Scientist: What surface does this 63-residue minibinder cover on its target, a zinc-binding Pro-Ala-Ala-Arg (PAAR) domain protein involved in type VI secretion in Burkholderiaceae?

Target sequence: MRVPVVRFGDPTTTGGKVNALHNDMTDGGKAIALHGERATCGNCKGTWPIFGSAHAMRNGGRAAVLHGDNVLCPCGQNRVISMSDSCFYHRRPGEDGSVANTRSSASVDPQSVQHDEQFTLQDATGRALPDTYYTVRLPSGQLVHGVTDGIGRTERCATEGARRLHIYLGHREE

Starting binder sequence: LIVLALDRPIEIDPDRGEIDSPPDTARVGRDGRRPVRVRARRDPAANTWTLTFELLPPDAAAQ

Modelled complex:
Amino acid sequence: MRVPVVRFGDPTTTGGKVNALHNDMTDGGKAIALHGERATCGNCKGTWPIFGSAHAMRNGGRAAVLHGDNVLCPCGQNRVISMSDSCFYHRRPGEDGSVANTRSSASVDPQSVQHDEQFTLQDATGRALPDTYYTVRLPSGQLVHGVTDGIGRTERCATEGARRLHIYLGHREE
Amino acid sequence: LIVLALDRPIEIDPDRGEIDSPPDTARVGRDGRRPVRVRARRDPAANTWTLTFELLPPDAAAQ
């Protein structure tokens, strides 16, 4: 599967803009966005980190950001939209462990799947862990990546009934 | 963002109301590794789990 890279100034699905500042690696004169660089969100004030999914395309150890990658802002709806027609990443079979999102939720509808789980991460003193990477492995084996919000909450993760989940603290690609 | 990464996942079993995992190793910050105890408690009214992460001293297993 061929996926275009995301660059400085590219839009997001909520009306934000990508702010890629590491111009060591460019496409068409625009800096290619890297994992951890930031974008704005049309729904959330401020800038928020982008999760880059190009596992094999790195600059300084940071994966490049691809079309459809998540902007990790509180609304959970913000994804980058590549405007590149010149630089593409070829995903290998099975490499899409950070599948952006909506595909699995949207296709598995309702009758048997009115269950979800949400996690609140905190330290031992009871303080929330905001802005902390997490990875949820769904029962299907699919990975969902995110960053906790200002009160330490993850996005809700839909499942097909009350099923076992695995959650990693930190970013995991497998 | 603070990088805090566990080596192994926390298994969430909806049939259990509380999970207290034995200490595991976490990457804390850039290169530090610390033992971490994880405790999970479910709020069934909200379908929410509260995960509590306790960073232990580097030699907590000796304690």

Colleague: It covers two beta strands, roughly target residues Glu117 to Asp123 and Arg164 to Leu169, and the nearby loops. The binder's sixth strand pairs with the former and its second strand with the latter. Every residue we discuss with a number above 63 belongs to the target. All the structures are computed, and each statement about binding rests on a prediction rather than a measurement.

Scientist: What does Pro14Leu do in the loop after the binder's second strand?

Colleague: Predicted binding is about the same, so the starting design stays the baseline. Proline rests against target residues Ala162, Arg163 and Arg164. Leucine reaches Glu117, Thr159 and Leu165, and with the amide hydrogen that proline lacks, it can pair its backbone with Arg163. However, binder Ile12 loses packing against Leu165 and Ile167, which may offset that.

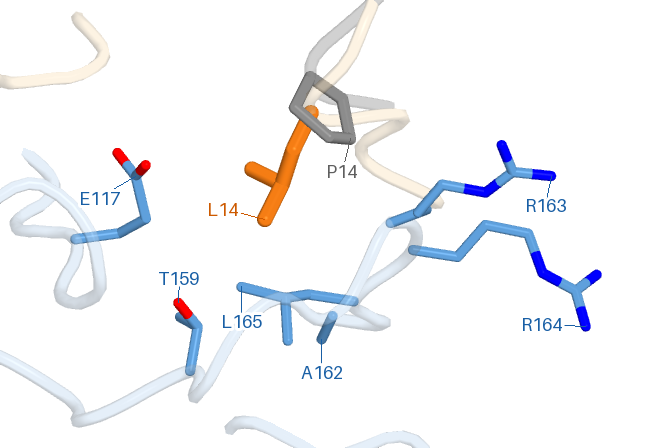
Pro14Leu, with the old side chain gray, the new one orange and target residues blue, including Glu117, Arg163 and Leu165. Here and below, any dashes link polar atoms that lie close in one sampled model; some don't hold up in repeat predictions, and the text doesn't count them.

Scientist: And Glu54Asp, on the sixth strand?

Colleague: It is expected to make little difference and is not kept. The shorter acid still lies against target Ala124. Neighboring Phe53 loses its backbone hydrogen bond to that residue, apparently at little cost.

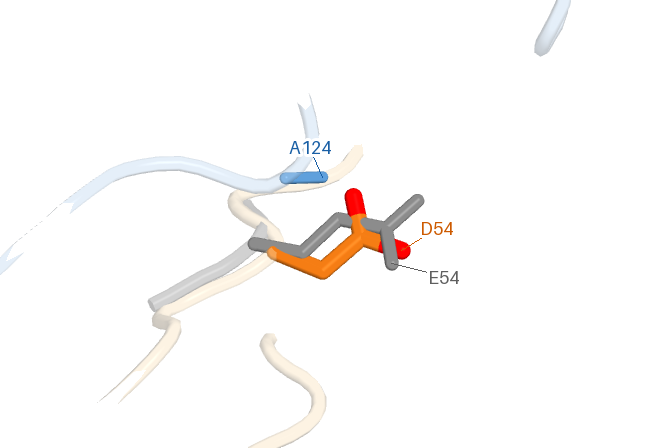
Glu54Asp beside target Ala124, with the old binder laid onto the new pose.

Scientist: What about Asp20Val in the third strand?

Colleague: That is predicted to strengthen binding, and it becomes the baseline. Aspartate has no steady target contact, and valine only grazes Arg164. Binder Pro14 gains contact with Glu117, while Leu6 and Asp7 lose hydrogen bonds to the target. The contacts don't explain the gain, though valine generally suits a strand better than aspartate.

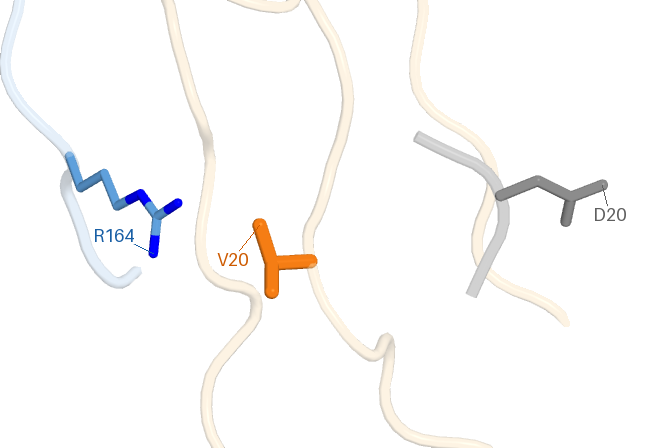
Asp20Val near target Arg164, with the old binder laid onto the new pose.

Scientist: How does Thr52His fare on the sixth strand?

Colleague: It is a predicted loss, so threonine stays. Both residues lie against target Gln122 and hydrogen-bond to it, leaving no obvious cause at the interface. Threonine's branched side chain may support the strand better than histidine's does.

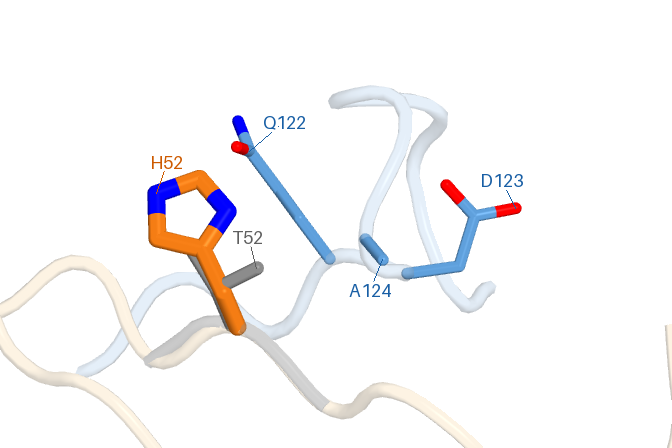
Thr52His with target Gln122, Asp123 and Ala124.

Scientist: Suppose a design combines Glu11Gly and Phe53Ala, one on each pairing strand.

Colleague: Binding is predicted to weaken sharply, and the pair is dropped. In the baseline, Glu11 forms a salt bridge with target Arg164 and touches His166, while Phe53 sits against Leu121 and Leu169. The variant cannot be placed reliably on the target. Removing either side chain could matter, and their effects can't be separated here.

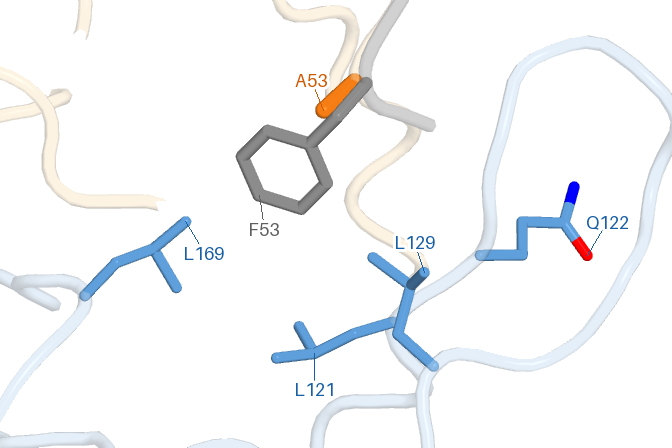
Phe53Ala laid onto the earlier pose, near target Leu121, Leu129 and Leu169.

Scientist: What happens with Thr50Asn and Leu51Phe, neighbors on the sixth strand?

Colleague: They bring a large predicted loss, and neither is kept. Thr50 touches target Gln122, and Leu51 nestles among Phe119, Leu121 and Ile167 while its backbone pairs with Thr120 and Gln122. No trustworthy pose emerges for the variant. A ring may crowd that hydrophobic site, or asparagine may unsettle the strand.

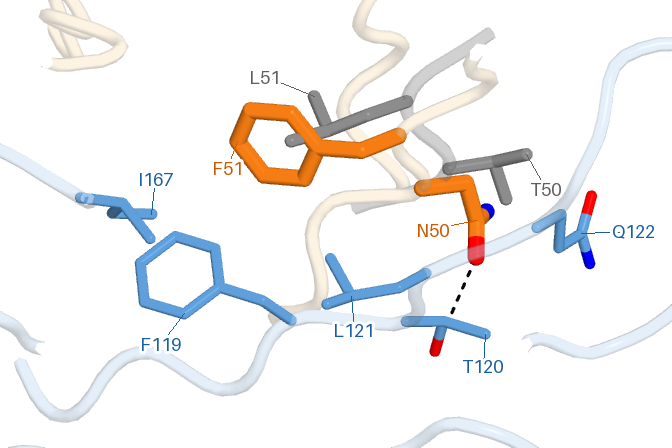
Leu51Phe and Thr50Asn with target Phe119, Leu121, Gln122 and Ile167.

Scientist: And Ile12Leu in the second strand, together with Thr52His?

Colleague: That combination is expected to hurt badly, so the baseline holds. Ile12 normally contacts target Glu117, Phe119 and Leu165, and Thr52 bonds to Gln122, but the variant's placement is uncertain. The loss exceeds that of Thr52His alone, suggesting that leucine adds to the damage, at least in this pairing.

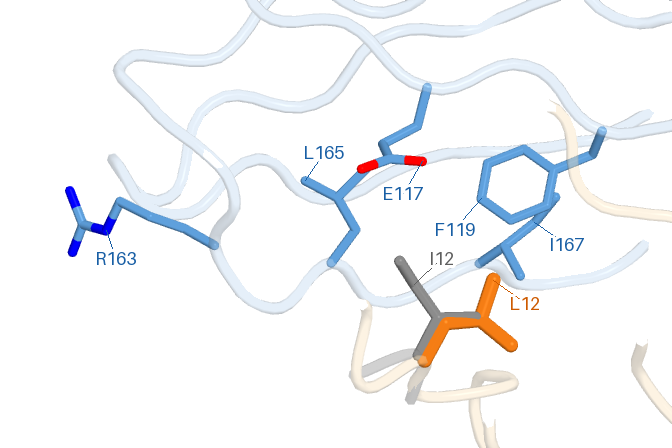
Ile12Leu laid onto the earlier pose, near target Glu117, Phe119 and Leu165.

Scientist: What about Ile2Tyr near the N terminus, with Trp49Phe on the sixth strand?

Colleague: This design is predicted to weaken binding and is set aside. Ile2 has no steady target contact, whereas Trp49 lies against Glu117 and Phe119 and hydrogen-bonds to Glu117. Phenylalanine lacks tryptophan's ring NH donor. That is a plausible cause, but with two mutations and no reliable pose it remains a guess.

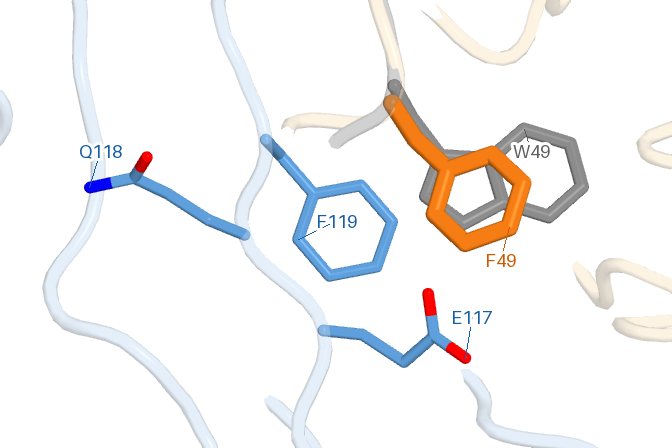
Trp49Phe laid onto the earlier pose, beside target Glu117, Gln118 and Phe119.

Scientist: How about Leu4Ala in the first strand, plus Ile12Trp?

Colleague: Predicted binding holds level, and the baseline is unchanged. Alanine only brushes target Leu169, where leucine rests against it. Tryptophan fits against Phe119, Leu165 and Ile167 and keeps the backbone pairing with Leu165. The binder shifts, bringing its Val3 onto Leu169 but breaking the salt bridge from its Arg42 to Glu117. The bulk seems to be accommodated through a trade of contacts.

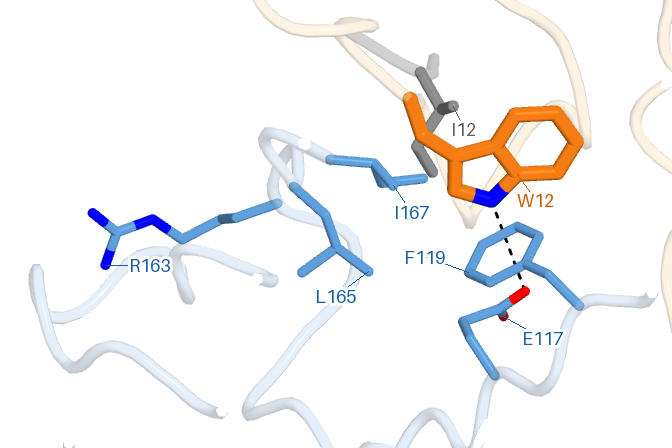
Ile12Trp among target Phe119, Leu165 and Ile167.

Scientist: What do Pro14Val and Leu51Tyr do together?

Colleague: They are predicted to weaken binding greatly, so both are discarded. Pro14 contacts target Glu117, Ala162 and Arg163, and Leu51 occupies the patch formed by Phe119, Leu121 and Ile167. The variant has no dependable pose. Both designs with a ring at position 51 fare poorly, hinting at limited room, though neither isolates that mutation.

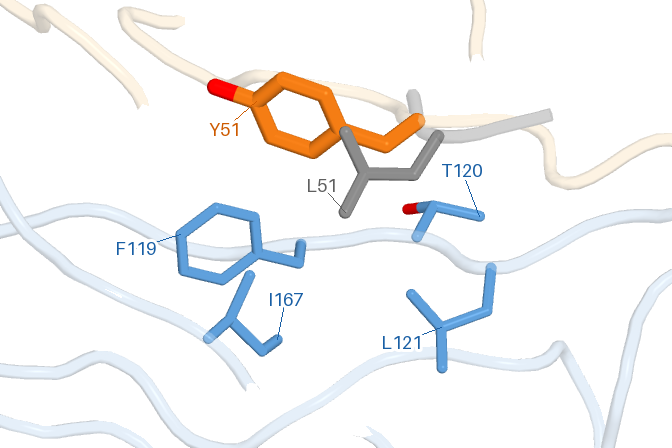
Leu51Tyr laid onto the earlier pose, near target Phe119, Leu121 and Ile167.

Scientist: And Pro14Leu with Asn47Arg, at the start of the sixth strand?

Colleague: That is a predicted gain, and both enter the baseline. Arginine keeps asparagine's backbone bonds to target Gln118 and Arg156 and adds a salt bridge, a hydrogen bond and packing with Asp116. Leu14 again pairs with the Arg163 backbone. Since Pro14Leu alone is neutral in the starting design, arginine's reach to the acidic Asp116 is the likelier cause, despite the positive Arg156 nearby. The two could also cooperate.

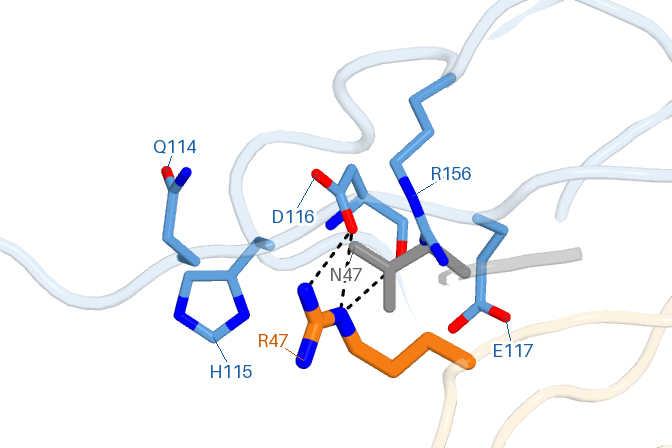
Asn47Arg with target Gln114, Asp116 and Arg156.

Scientist: What follows from Pro9Gly, just before the second strand, and Trp49Tyr?

Colleague: A large predicted loss, so neither carries forward. Proline lies against target His166 and Tyr168, while glycine hardly reaches the surface. Tyrosine preserves the packing and backbone pairing at position 49 but loses the hydrogen bond to Glu117. Binder Asp13 also loses its salt bridge with Arg164. A looser loop and the missing polar contacts could each contribute.

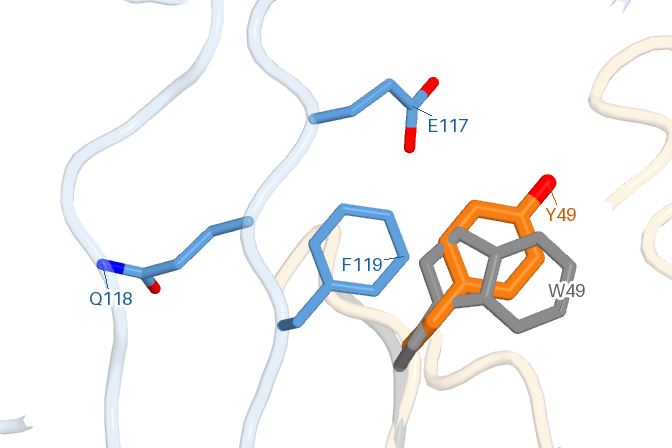
Trp49Tyr beside target Glu117, Gln118 and Phe119.

Scientist: What does Arg47Ile do on its own?

Colleague: It is expected to hurt severely, and arginine stays. Isoleucine retains only the backbone bond to target Arg156, giving up every Asp116 contact and the pairing with Gln118. Neighboring Ala46 loses its own bond to Arg156. This supports the idea that a long, positive side chain helps secure this end of the strand.

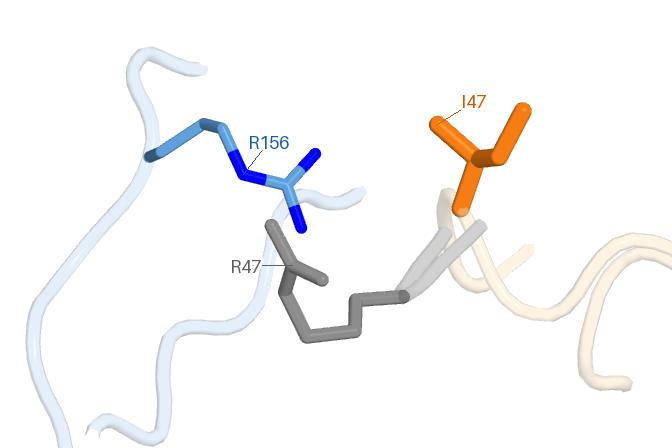
Arg47Ile near target Arg156, with the old binder laid onto the new pose.

Scientist: How does Ala5Trp in the first strand fare with Phe53Asn?

Colleague: Predicted binding falls steeply, and the design is dropped. Alanine only skims target Leu169, whereas tryptophan reaches Pro74, Gly170 and His171. Asparagine, however, gives up phenylalanine's contacts with Leu121 and Leu129 and its backbone bond to Ala124. A small polar group probably suits those leucines poorly, although tryptophan may share the blame.

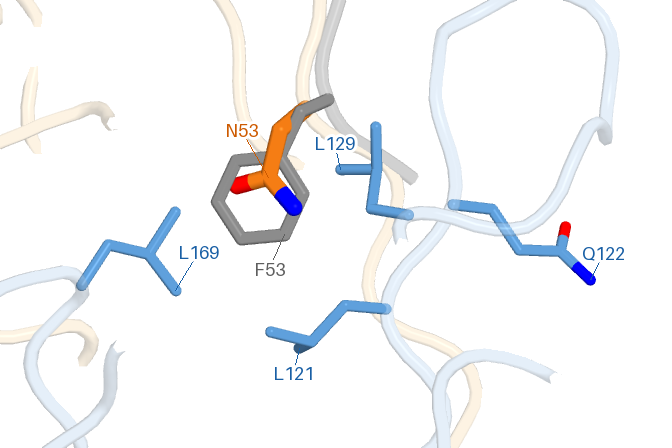
Phe53Asn among target Leu121, Gln122, Leu129 and Leu169.

Scientist: And Ile2Arg, in the N-terminal loop?

Colleague: It is expected to help and joins the baseline. Neither residue holds a steady target contact in this comparison, although binder Ile12 regains packing against Leu165. The contacts offer little explanation. A charged side chain may simply suit an exposed position.

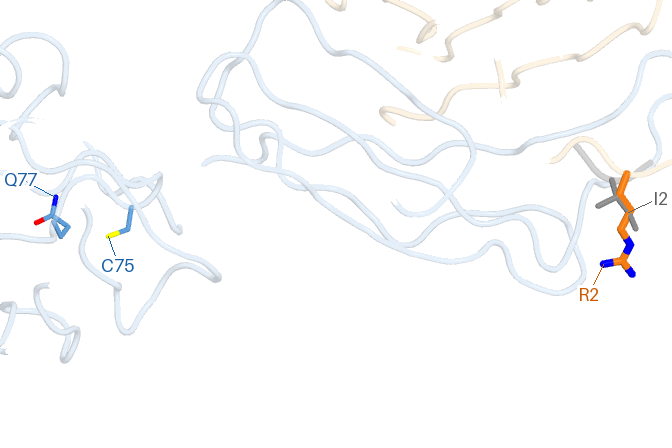
Ile2Arg with target Cys75 and Gln77.

Scientist: What about Thr52Tyr?

Colleague: No real change is predicted, so threonine remains. Tyrosine lies against target Gln122 but loses the hydrogen bond to it. Histidine keeps that bond and still fares worse than threonine, so the bond seems not to be decisive. Strand preference, which threonine and tyrosine share, may matter more.

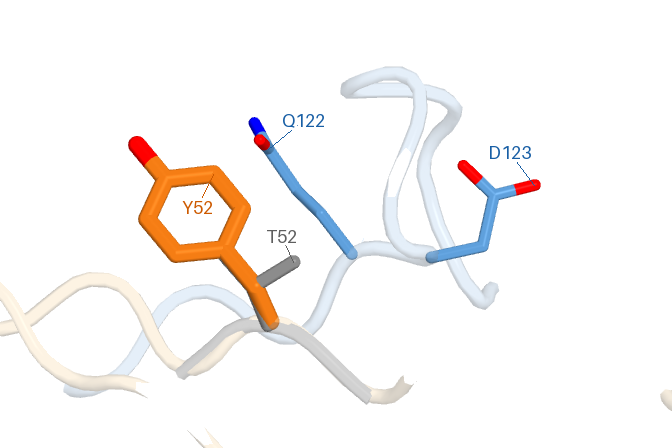
Thr52Tyr beside target Gln122 and Asp123, with the old binder laid onto the new pose.

Scientist: What happens with Val3Phe and Leu4Ile, where the first strand begins?

Colleague: Together they are predicted to strengthen binding, making a new baseline. Valine touches target Leu169, and phenylalanine spans both Leu169 and Leu129. Position 4 only grazes Leu169 and Gly170 either way. Elsewhere, binder Arg47 gains a hydrogen bond to the Gln114 backbone. Fuller coverage of the leucines is a reasonable explanation, but neither mutation appears alone.

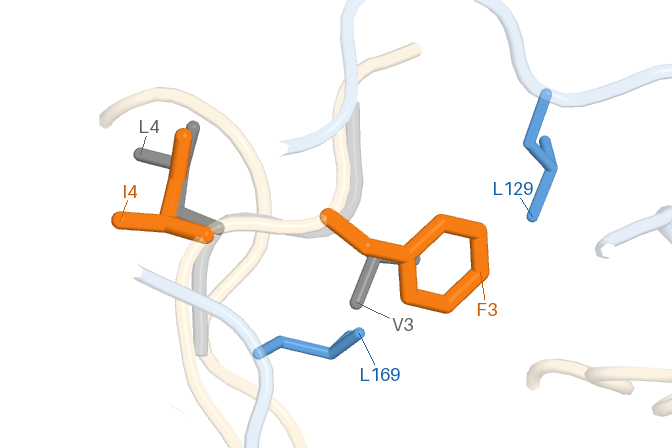
Val3Phe and Leu4Ile with target Leu129 and Leu169.

Scientist: And the charge reversal Arg16Glu, in the loop after the second strand?

Colleague: It leaves predicted binding essentially unchanged and is not adopted. Arginine scarcely meets target Arg163, while glutamate forms a salt bridge with it. Such bridges often yield little when exposed, because water already solvates both charges well, and that may apply here.

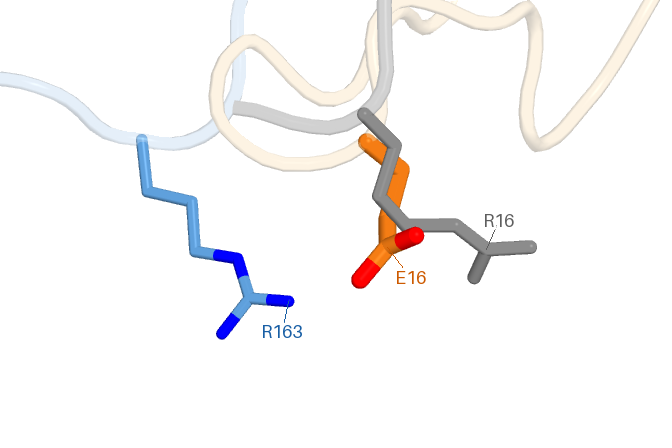
Arg16Glu beside target Arg163.

Scientist: What does Phe53His do?

Colleague: It brings a large predicted loss, so phenylalanine stays. Histidine still contacts target Leu121, Leu129 and Leu169, keeps the backbone pairing, and even adds a hydrogen bond to the Gln122 backbone. Nearby, binder Phe3 loses contact with Leu129, and Thr52 loses its bond to Gln122. Burying a polar ring among leucines probably costs more than the added bond repays.

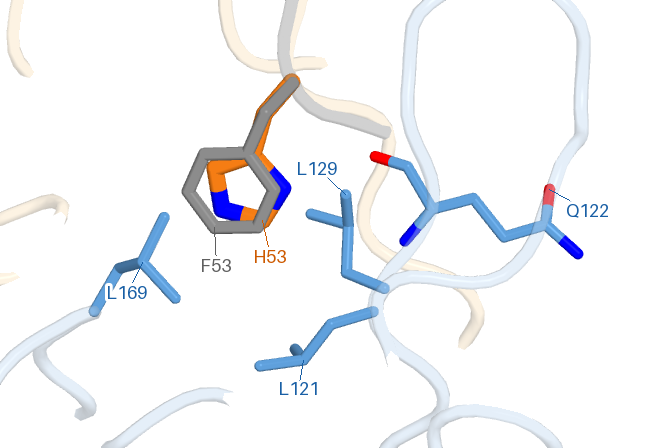
Phe53His among target Leu121, Gln122, Leu129 and Leu169, with the old binder laid onto the new pose.

Scientist: Which design comes out best overall?

Colleague: The one carrying Ile2Arg, Val3Phe, Leu4Ile, Pro14Leu, Asp20Val and Asn47Arg. It is predicted to bind far better than the start, with a confidently modelled interface in which Arg2 also reaches target Asp131.

Final binder sequence: LRFIALDRPIEIDLDRGEIVSPPDTARVGRDGRRPVRVRARRDPAARTWTLTFELLPPDAAAQ

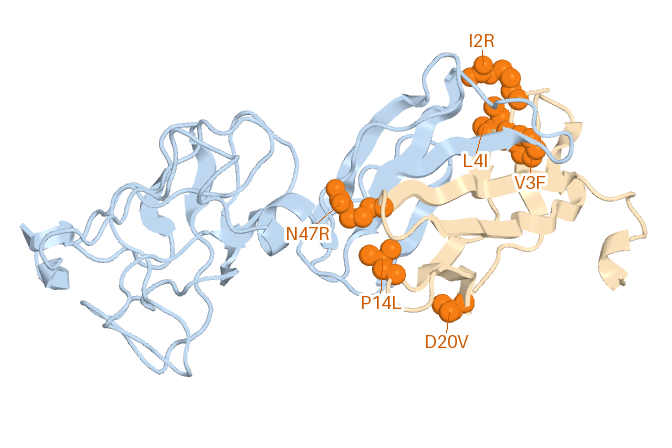
The final complex, with the target pale blue, the binder pale orange and side chains that differ from the start as orange spheres.

Scientist: So what does this target want from a binder?

Colleague: The predictions favor backbone pairing along both target strands, with hydrophobic side chains covering the surface between them. Binder position 53 wants a nonpolar ring against target Leu121, Leu129 and Leu169, and Phe3 appears to extend that cover. Leucine suits position 51, beside Phe119 and Leu121. Position 12 carries a hydrophobic group against Phe119 and Leu165, with isoleucine retained and tryptophan tolerated in one pairing.

Around that core, the favored designs have arginine at 47 reaching target Asp116, and tryptophan at 49 bonding to Glu117. They also keep Pro9 against His166 and Tyr168, and acids at 11 and 13 facing Arg164.

The clearest things to avoid are histidine at 53, isoleucine at 47 and, less severely, histidine at 52. Paired mutations also argue, with less certainty, against small residues at 53, rings at 51, smaller rings at 49, leucine at 12 and glycine at 9 or 11. An extra hydrogen bond or salt bridge is not by itself enough to improve predicted binding.